# Side-chain replacements in a minibinder against a Pseudomonas DUF3304 protein

The starting design is a 93-residue minibinder that lays two helices and a short strand against its target, a DUF3304 domain-containing protein from Pseudomonas.

Target sequence: MASVTTFVSKPRSRYVWRGLIVLAVGPIAFWYFATPQVSFHFSKDGQGRLGYILNVQHDISKGEIYPGEATGGAGHIFPSKKFFMEFDWNNAGKSHCVRVKPKWPDTDIYIGPSGEIDSLTDSRSIEPCGPFPTE

Starting binder sequence: HLSRKERFQQFAQQAKKLRQQLRQKYDRAESLYNRLQRLKARLKRGEDPEQTKQQIEQTKQQLRQTNAQMAQIEQERFNYVMNNEFHHVKLNQ

Folding the sequences together gives this model.
């Protein structure tokens, strides 16, 4: 009547199984949730397409987003001193570039209707790629 | 005549090369910018004002030239990557 599963599983095997599951799943979950996420948002009031290149420490991807769309990438949990993330884009014939300093859990970069970085973007999250001022 | 694998390797190699050239120009521009700041500080201290002003103008010209070269390489890189058949590559360091 009482199932064999009731008396066998509860006192001892459950703890061993839970331990094995935590050891298997824990590192994967840590990696997945600890990785800082970066999102680049193109204003819904923008025009045309925004072509972009995202380079996360030599991992290069490209694409296009339209007004109101966003693209994203991930930083590193344990970035080296040489870590970099660069985002280059072109909209309405103008080229732009920023270097991103990802911050956990999320960093949001907003690109305004003119294709320029919007003031909603935390200035501490970005730095210029160049050119260096001559004055 | 190139296989897909060979075309992918060519893309990765060229993207790496262009990025390295861009990095080289950025490093030179940064060095020139730092030199420019040192020369401005020297001028503020009044050290050799005529010579220092001359060196400032020379450094500014070199920095403008390097900035222009950097922009040219970035445009070449952007066009190459955006026009390529492959949408993703991971470069070896």
């Amino acid at each position: 009547m009482a199932s064999v599963t009731t008396f066998v599983s509860k006192p001892r095997s459950r703890y061993v199984w839970r331990g094995l599951i935590v050891l298997a799943v824990g590192p994967i979950a840590f990696w997945y949730f600890a990785t800082p996420q970066v999102s680049f948002h193109f204003s819904k009031d923008g025009q045309g397409r925004l072509g972009y290149i995202l380079n996360v420490q030599h991992d290069i991807s490209k694409g296009e987003i339209y007004p109101g769309e966003a693209t994203g990438g991930a930083g590193h949990i344990f970035p080296s001193k040489k870590f970099f993330m660069e985002f280059d884009w072109n909209n309405a014939g103008k080229s732009h570039c920023v270097r991103v300093k990802p911050k956990w859990p999320d960093t949001d970069i907003y690109i305004g209707p003119s294709g320029e970085i919007d003031s909603l973007t935390d200035s501490r999250s970005i730095e210029p790629c160049g050119p260096f001022p001559t004055e | 005549h190139l296989s897909r694998k060979e075309r992918f390797q060519q893309f990765a190699q060229q993207a790496k090369k262009l990025r390295q050239q861009l990095r080289q120009k950025y490093d030179r521009a940064e060095s020139l910018y730092n030199r420019l700041q040192r020369l401005k500080a020297r001028l503020k201290r009044g050290e050799d004002p005529e010579q220092t002003k001359q060196q400032i103008e020379q450094t500014k010209q070199q920095l403008r030239q390097t900035n222009a070269q950097m922009a040219q390489i970035e445009q070449e890189r952007f066009n190459y990557v955006m026009n390529n058949e492959f949408h993703h590559v991971k470069l070896n360091q």

Both helices meet the target loop running from Cys129 to Glu135, and several of their side chains gather around target Phe132. The second helix continues across the target's strands, where binder Phe78, Val81 and Met82 rest against target Ile53. The binder's tail then pairs, backbone to backbone, with target His58, Ile60 and Lys62.

All structures and binding effects described here are computed predictions, not laboratory measurements. Each design is ranked against the parent sequence, meaning the best design up to that point.

## Aspartate in place of Asn67

This design behaves in prediction as a severely compromised binder. In the second helix, Asn67 lies against target Pro131 and hydrogen-bonds to the backbone of target Phe132. With aspartate, the binder cannot be placed reliably. The two side chains are nearly the same shape, but aspartate lacks the amide group that donates hydrogen bonds, which suggests that this site needs a donor or tolerates negative charge poorly. Asn67 stays.

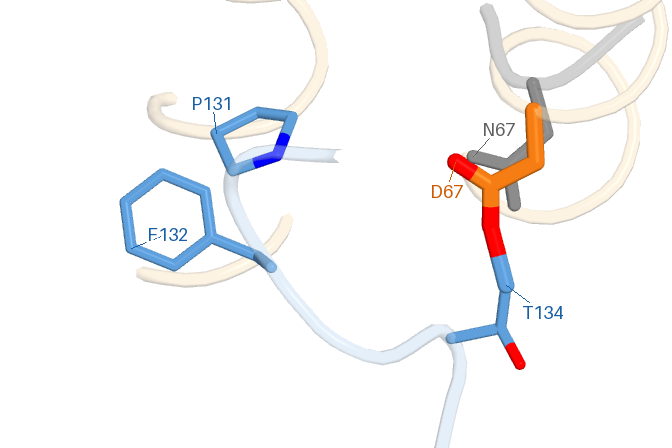
Aspartate (orange) in place of binder Asn67 (gray), with target Pro131, Phe132 and Thr134 in blue. Throughout, dashed lines are the polar contacts of just the one model drawn; the text counts only contacts that most of the models share.

## Aspartate in place of Ala29

Compared with the parent sequence, this replacement is predicted to reduce affinity sharply. Ala29, in the first helix, sets its methyl group against target Phe132, whereas the aspartate design yields no dependable complex. A larger, charged group probably fits badly beside the aromatic ring, where it would have to shed water. Alanine is kept.

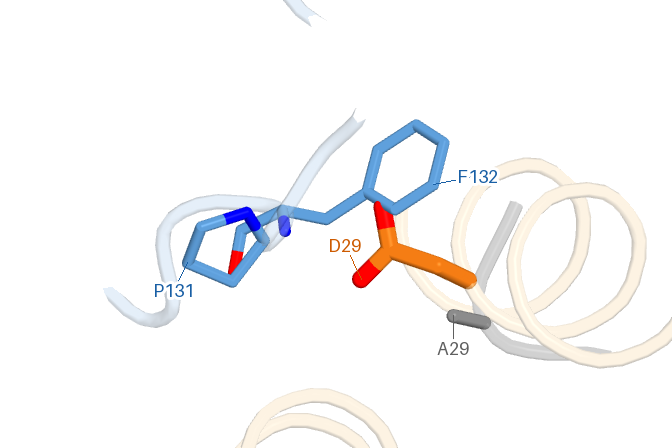
Aspartate in place of binder Ala29, overlaid on the parent's pose beside target Pro131 and Phe132.

## Asparagine in place of Phe78

Computed affinity following this replacement turns out far lower. Phe78 reaches from the second helix to target Ile53, Asp88, Trp89 and Asn90. With asparagine, the binder's position becomes uncertain. A small polar amide presumably cannot cover the stretch of strand surface that the broad phenyl ring buries, and the parent sequence stands.

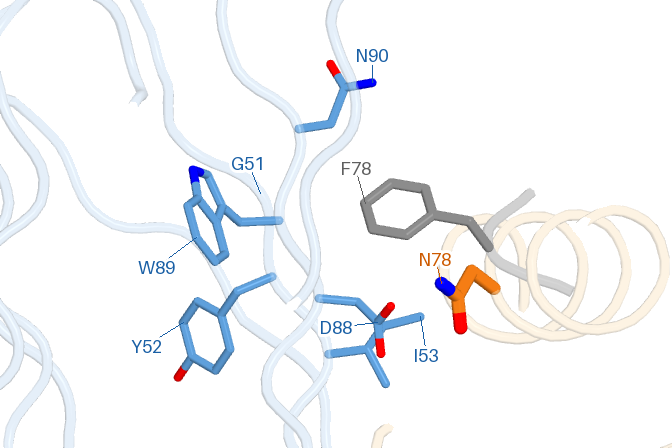
Asparagine in place of binder Phe78, with target Ile53, Asp88, Trp89 and Asn90.

## Lysine in place of Ala29

Predicted binding after this replacement is much weaker. Alanine's contact with target Phe132 again gives way to a complex too uncertain to interpret. Since both a positive and a negative side chain fare badly, the sign of the charge is unlikely to be the issue. Added bulk, or burial of any charge, is more plausible, and lysine is set aside.

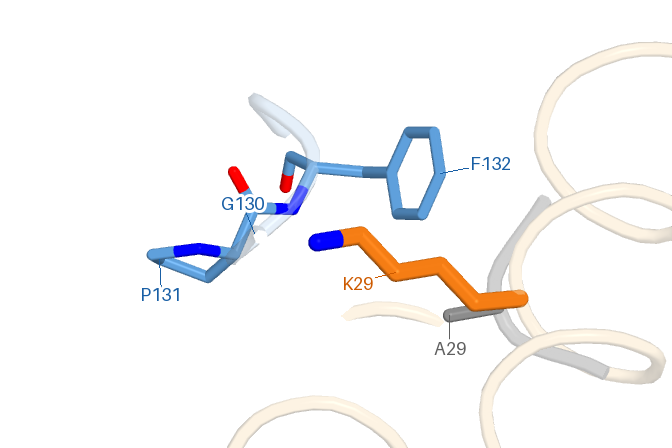
Lysine in place of binder Ala29, overlaid on the parent's pose near target Gly130, Pro131 and Phe132.

## Tryptophan in place of Ala29

What this replacement does, in essence, is greatly reduce modelled binding. An aromatic ring might seem a natural partner for target Phe132, yet no trustworthy arrangement emerges. Tryptophan is uncharged, so the feature it shares with aspartate and lysine is being larger than alanine. The likely lesson is that the helix approaches the target too closely here to admit a big side chain. Ala29 remains.

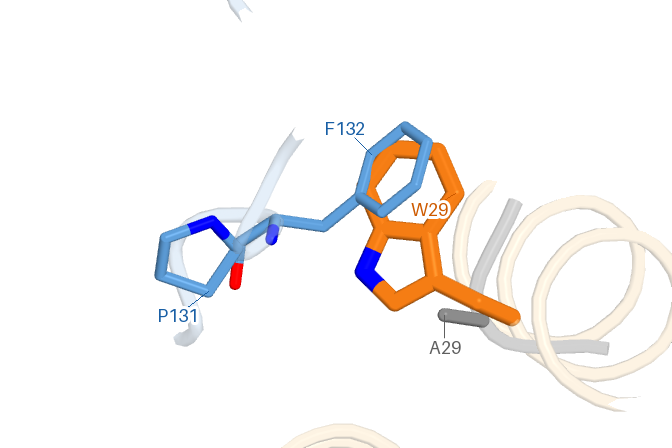
Tryptophan in place of binder Ala29, overlaid on the parent's pose with target Pro131 and Phe132.

## Tyrosine in place of Met82

For this binder, the replacement is predicted to be about neutral. Met82, late in the second helix, touches target Gly51, Ile53 and Lys62. Tyrosine keeps the glycine and isoleucine contacts, and its backbone still hydrogen-bonds to the lysine. Elsewhere, binder Val81 no longer rests against target Lys62, nor binder Lys90 against target Asp59. The site seems to accommodate either large side chain, and methionine is retained.

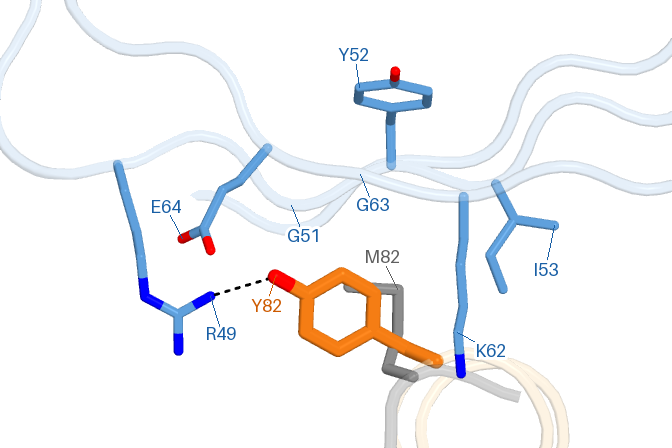
Tyrosine in place of binder Met82, with target residues including Gly51, Ile53 and Lys62.

## Glutamine in place of Lys60

This design is modelled as a binder roughly equivalent to the parent sequence. Lys60, in the second helix, only grazes target Thr134, while glutamine hydrogen-bonds to that residue's backbone. Such a bond may bring little net gain because both partners could otherwise bond to water. The replacement is not carried forward.

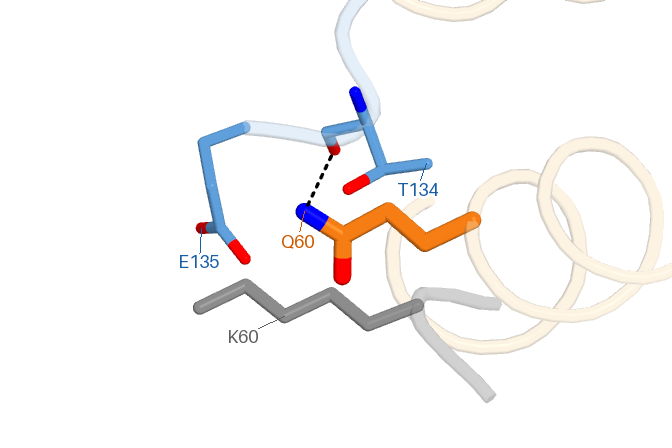
Glutamine in place of binder Lys60, beside target Thr134 and Glu135.

## Glutamate in place of His87

Relative to the parent sequence, this replacement is expected to preserve affinity. His87, in the loop before the binder's strand, leans on target Lys62 and shares a backbone hydrogen bond with it. Glutamate stays in contact but loses the bond, and no salt bridge appears despite the opposite charges.

Binder Val81 and Met82 also lose their packing against target Lys62 and Gly51, respectively, and binder Arg23 comes near the like-charged target Arg99. These contacts do not explain why the outcome holds steady. His87 stays.

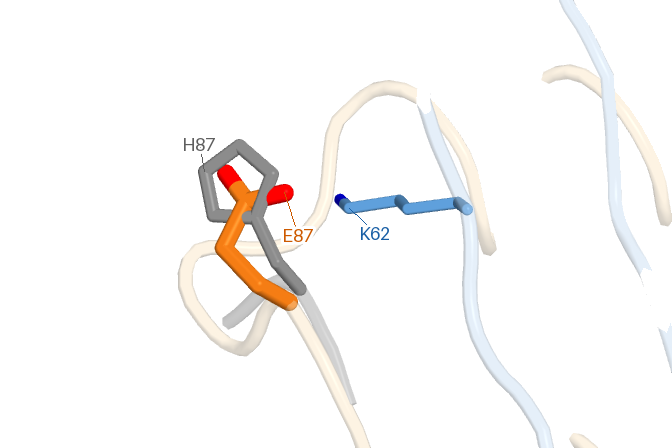
Glutamate in place of binder His87, next to target Lys62.

## Arginine in place of Glu74

Predicted affinity following this replacement turns out higher. Glu74, in the second helix, holds a negative charge close to target Asp88. Arginine instead forms salt bridges with target Glu86 and Asp88, lies along target Cys97 and Cys129, and hydrogen-bonds to the backbone of the latter. Nearby, binder Phe78 gains contact with target Gly51 and Tyr52.

The benefit probably comes from turning repulsion into attraction, with a side chain long enough to reach both the target's strands and its loop. Arg74 joins the parent sequence.

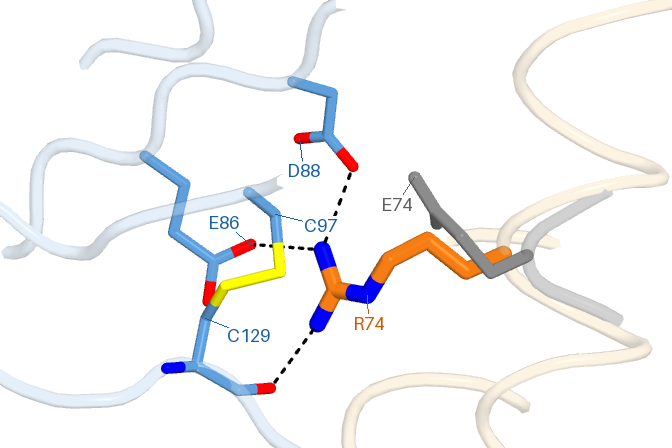
Arginine in place of binder Glu74, with target Glu86, Asp88, Cys97 and Cys129.

## Glutamine in place of Arg64

Computed binding after this replacement is about the same. In the new parent sequence, Arg64 of the second helix touches target Thr134 and forms a salt bridge with target Glu135. Glutamine keeps only the threonine contact. A salt bridge to the last residue of the target chain, which is probably exposed and mobile, appears to be worth little. Arg64 is retained.

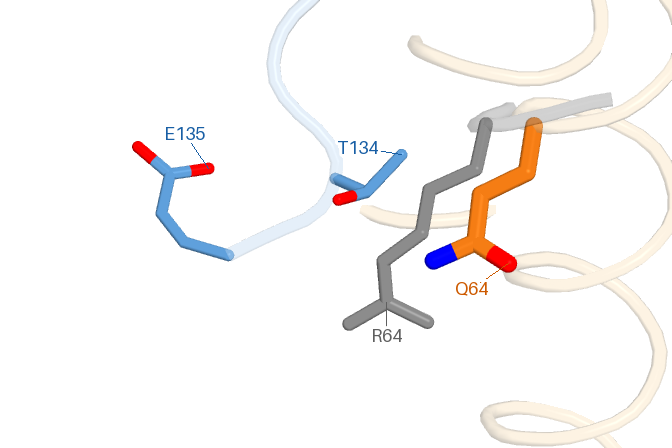
Glutamine in place of binder Arg64, near target Thr134 and Glu135.

## Lysine in place of Arg19

This replacement essentially leaves predicted binding as it was. In the current parent sequence, Arg19 of the first helix hydrogen-bonds to the backbone of target Gln57. Lysine keeps that bond and adds contact with target Phe84. One long, positive side chain seems to stand in for the other, and the parent sequence is unchanged.

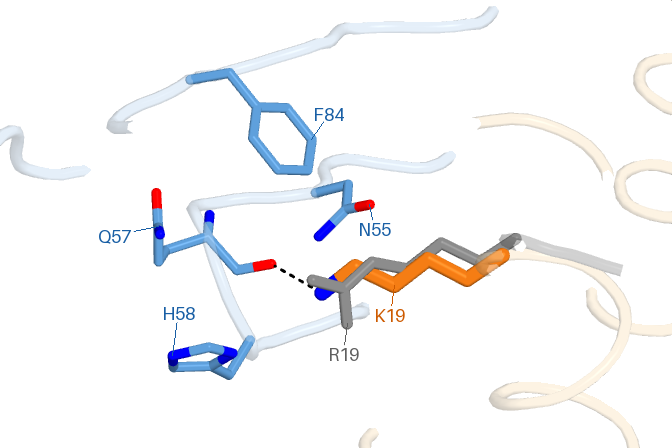
Lysine in place of binder Arg19, with target Asn55, Gln57, His58 and Phe84.

## Leucine in place of Gln93

For this binder, the replacement hinders modelled binding. Gln93, the last residue, touches target His58 and hydrogen-bonds to it. Leucine's side chain cannot make that bond and settles against target Ile60 instead. Binder Val89 and Asn92 gain contacts with target Ile60 and His58, respectively.

Farther away, binder Arg19 loses its bond to target Gln57, and binder Tyr26 loses its packing against target Arg99 and Cys129. The new nonpolar contact may therefore come at the cost of both a polar bond and the seating of the first helix. Gln93 stays.

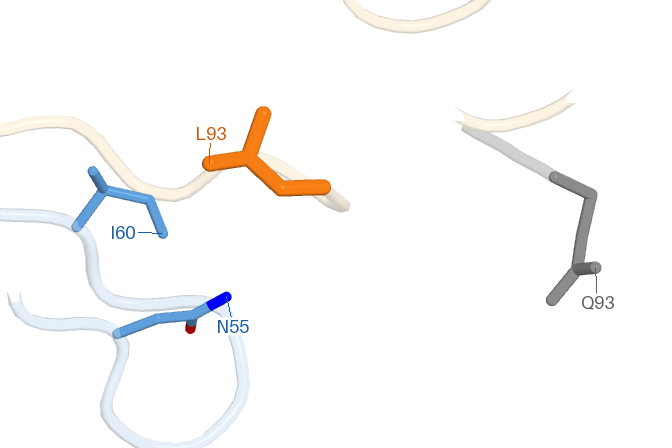
Leucine in place of binder Gln93, with the parent overlaid on the new pose near target Asn55 and Ile60.

## Tyrosine in place of Arg64

In prediction, this design binds much as the parent sequence does. Tyrosine gives up arginine's salt bridge with target Glu135 and only brushes target Thr134. Together with the glutamine design, this suggests that binder position 64 contributes little to the interface. Tyrosine is not adopted.

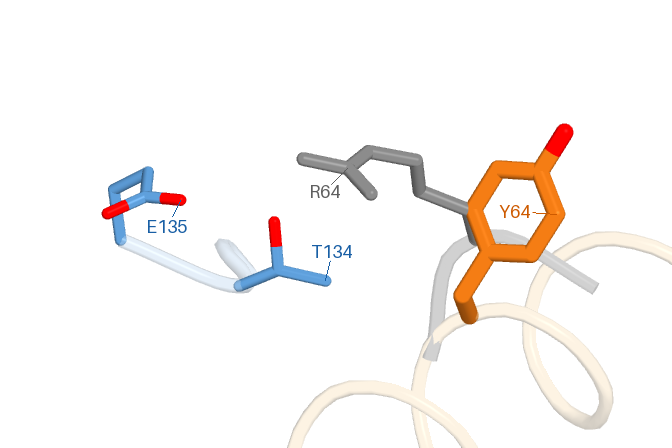
Tyrosine in place of binder Arg64, beside target Thr134 and Glu135.

## Aspartate in place of Arg19

Compared with the parent sequence, this replacement is predicted to enhance affinity. Arginine's bond to the backbone of target Gln57 is exchanged for hydrogen bonds to target Asn55 and His58. Binder Arg23 also gains contact with that histidine, while binder Arg77 loses a hydrogen bond to target Asn55.

Arginine and lysine side chains donate hydrogen bonds, whereas aspartate accepts them, so a short acceptor may better suit these polar target groups. Asp19 is carried forward with Arg74.

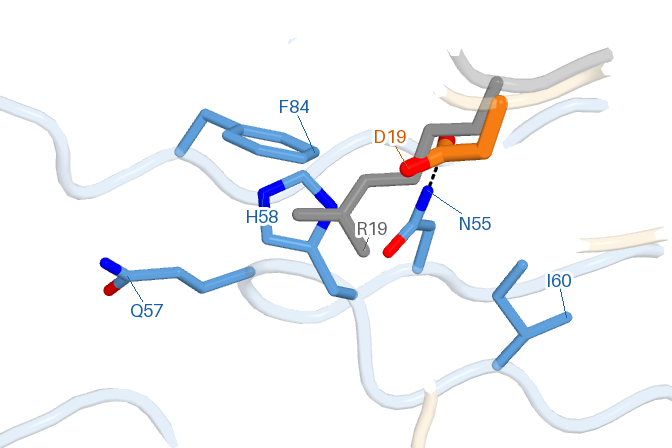
Aspartate in place of binder Arg19, with target Asn55, Gln57, His58, Ile60 and Phe84.

## Leucine in place of Arg77

Modelled affinity following this replacement turns out higher. Arg77, in the second helix, forms a salt bridge with target Asp88, whereas leucine makes no consistent contact with the target. Elsewhere, binder Val81 gains contact with target Ile60, and binder Lys60 with target Thr134.

The contacts at the replaced position do not explain the gain. Possibly binder Arg74 already satisfies the target's acidic patch, so that a second arginine one helical turn away mainly crowds it with like charge. Leu77 enters the parent sequence.

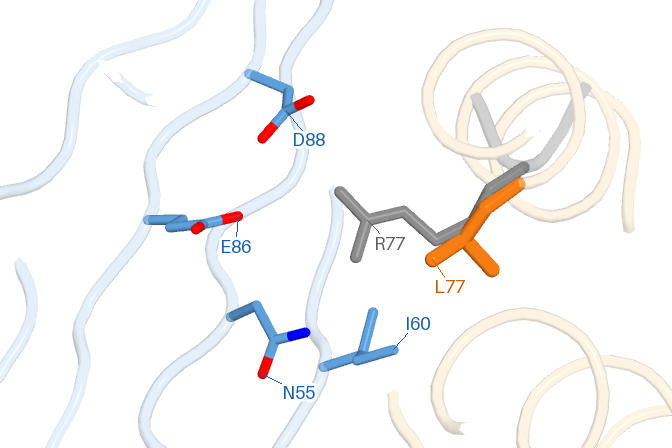
Leucine in place of binder Arg77, with target Asn55, Ile60, Glu86 and Asp88.

## Aspartate in place of Glu30

Expected binding after this replacement is much the same. Glu30, in the first helix, lies against target Phe132, and aspartate does too despite being one carbon shorter. Exact length appears unimportant here, and glutamate is kept.

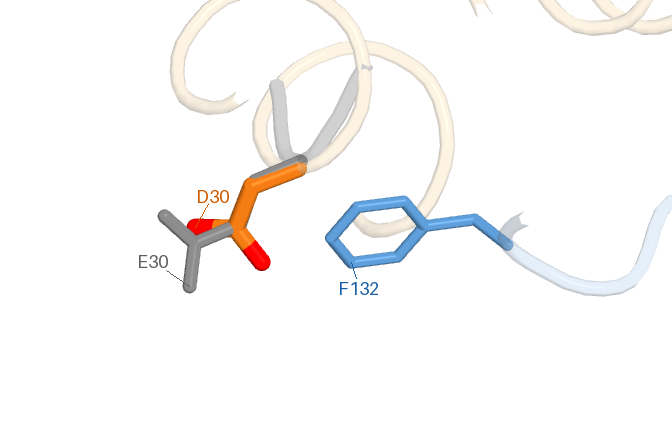
Aspartate in place of binder Glu30, next to target Phe132.

## Arginine in place of Asn67

The net effect of this replacement is to leave computed binding about where it was. Arginine gives up asparagine's contact with target Pro131 but keeps the bond to the backbone of target Phe132, rests against that residue, and adds a bond to the backbone of target Gly130. Binder Tyr26 picks up target Pro131, and binder Arg64 meets target Thr134 as binder Lys60 loses its contacts with target Thr134 and Glu135.

Asparagine and arginine can both donate hydrogen bonds to backbone carbonyls, which may be why they serve where aspartate does not. Asn67 remains.

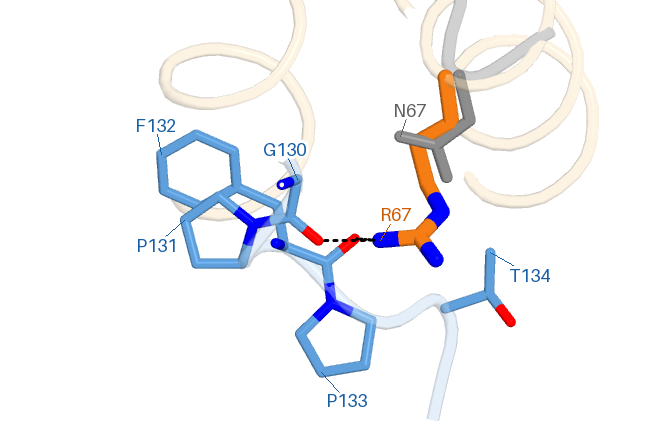
Arginine in place of binder Asn67, along the target segment from Gly130 to Thr134.

## Asparagine in place of Glu30

For this binder, the replacement is predicted to be roughly neutral. Asparagine touches target Phe132 just as glutamate and aspartate do, so the contact does not appear to depend on negative charge. The parent sequence stands.

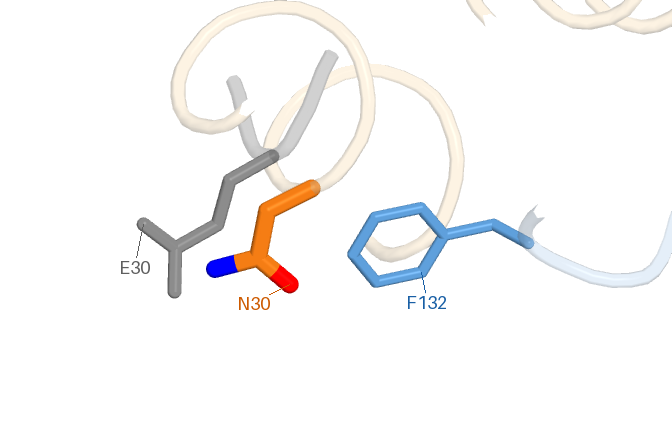
Asparagine in place of binder Glu30, beside target Phe132.

## The design with Asp19, Arg74 and Leu77

The highest-ranked design carries aspartate in place of Arg19, arginine in place of Glu74 and leucine in place of Arg77. It is predicted to bind far better than the starting design, and its interface is modelled with confidence.

Final binder sequence: HLSRKERFQQFAQQAKKLDQQLRQKYDRAESLYNRLQRLKARLKRGEDPEQTKQQIEQTKQQLRQTNAQMAQIRQELFNYVMNNEFHHVKLNQ

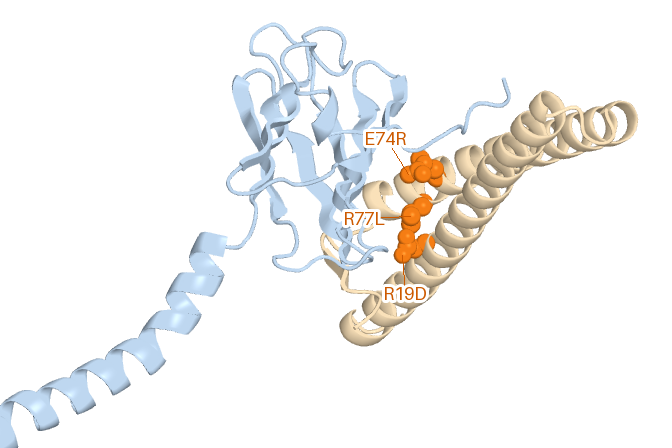
The whole final complex, with the target in pale blue, the binder in pale orange and the side chains that differ from the start as orange spheres.

## What this target wants from a binder

The predictions favor a close fit around target Phe132, with a very small side chain at binder position 29 and a hydrogen-bond donor at position 67. On the target's strands, they favor a large nonpolar group such as binder Phe78, with binder Val81 and Met82 alongside. The best design also keeps its tail paired with the backbone of target His58, Ile60 and Lys62.

Among polar contacts, the predictions favor a long, positive side chain at binder position 74, facing target Glu86 and Asp88, and a short acceptor at binder position 19, facing target Asn55 and His58. With those present, leucine is preferred to arginine at binder position 77. Binder positions 30, 60, 64, 82 and 87 tolerate the replacements tried without clear gain.

On the binder, the predictions argue against bulk at position 29, acidic side chains at positions 67 and 74, a small polar residue at position 78, and leucine in place of the terminal glutamine.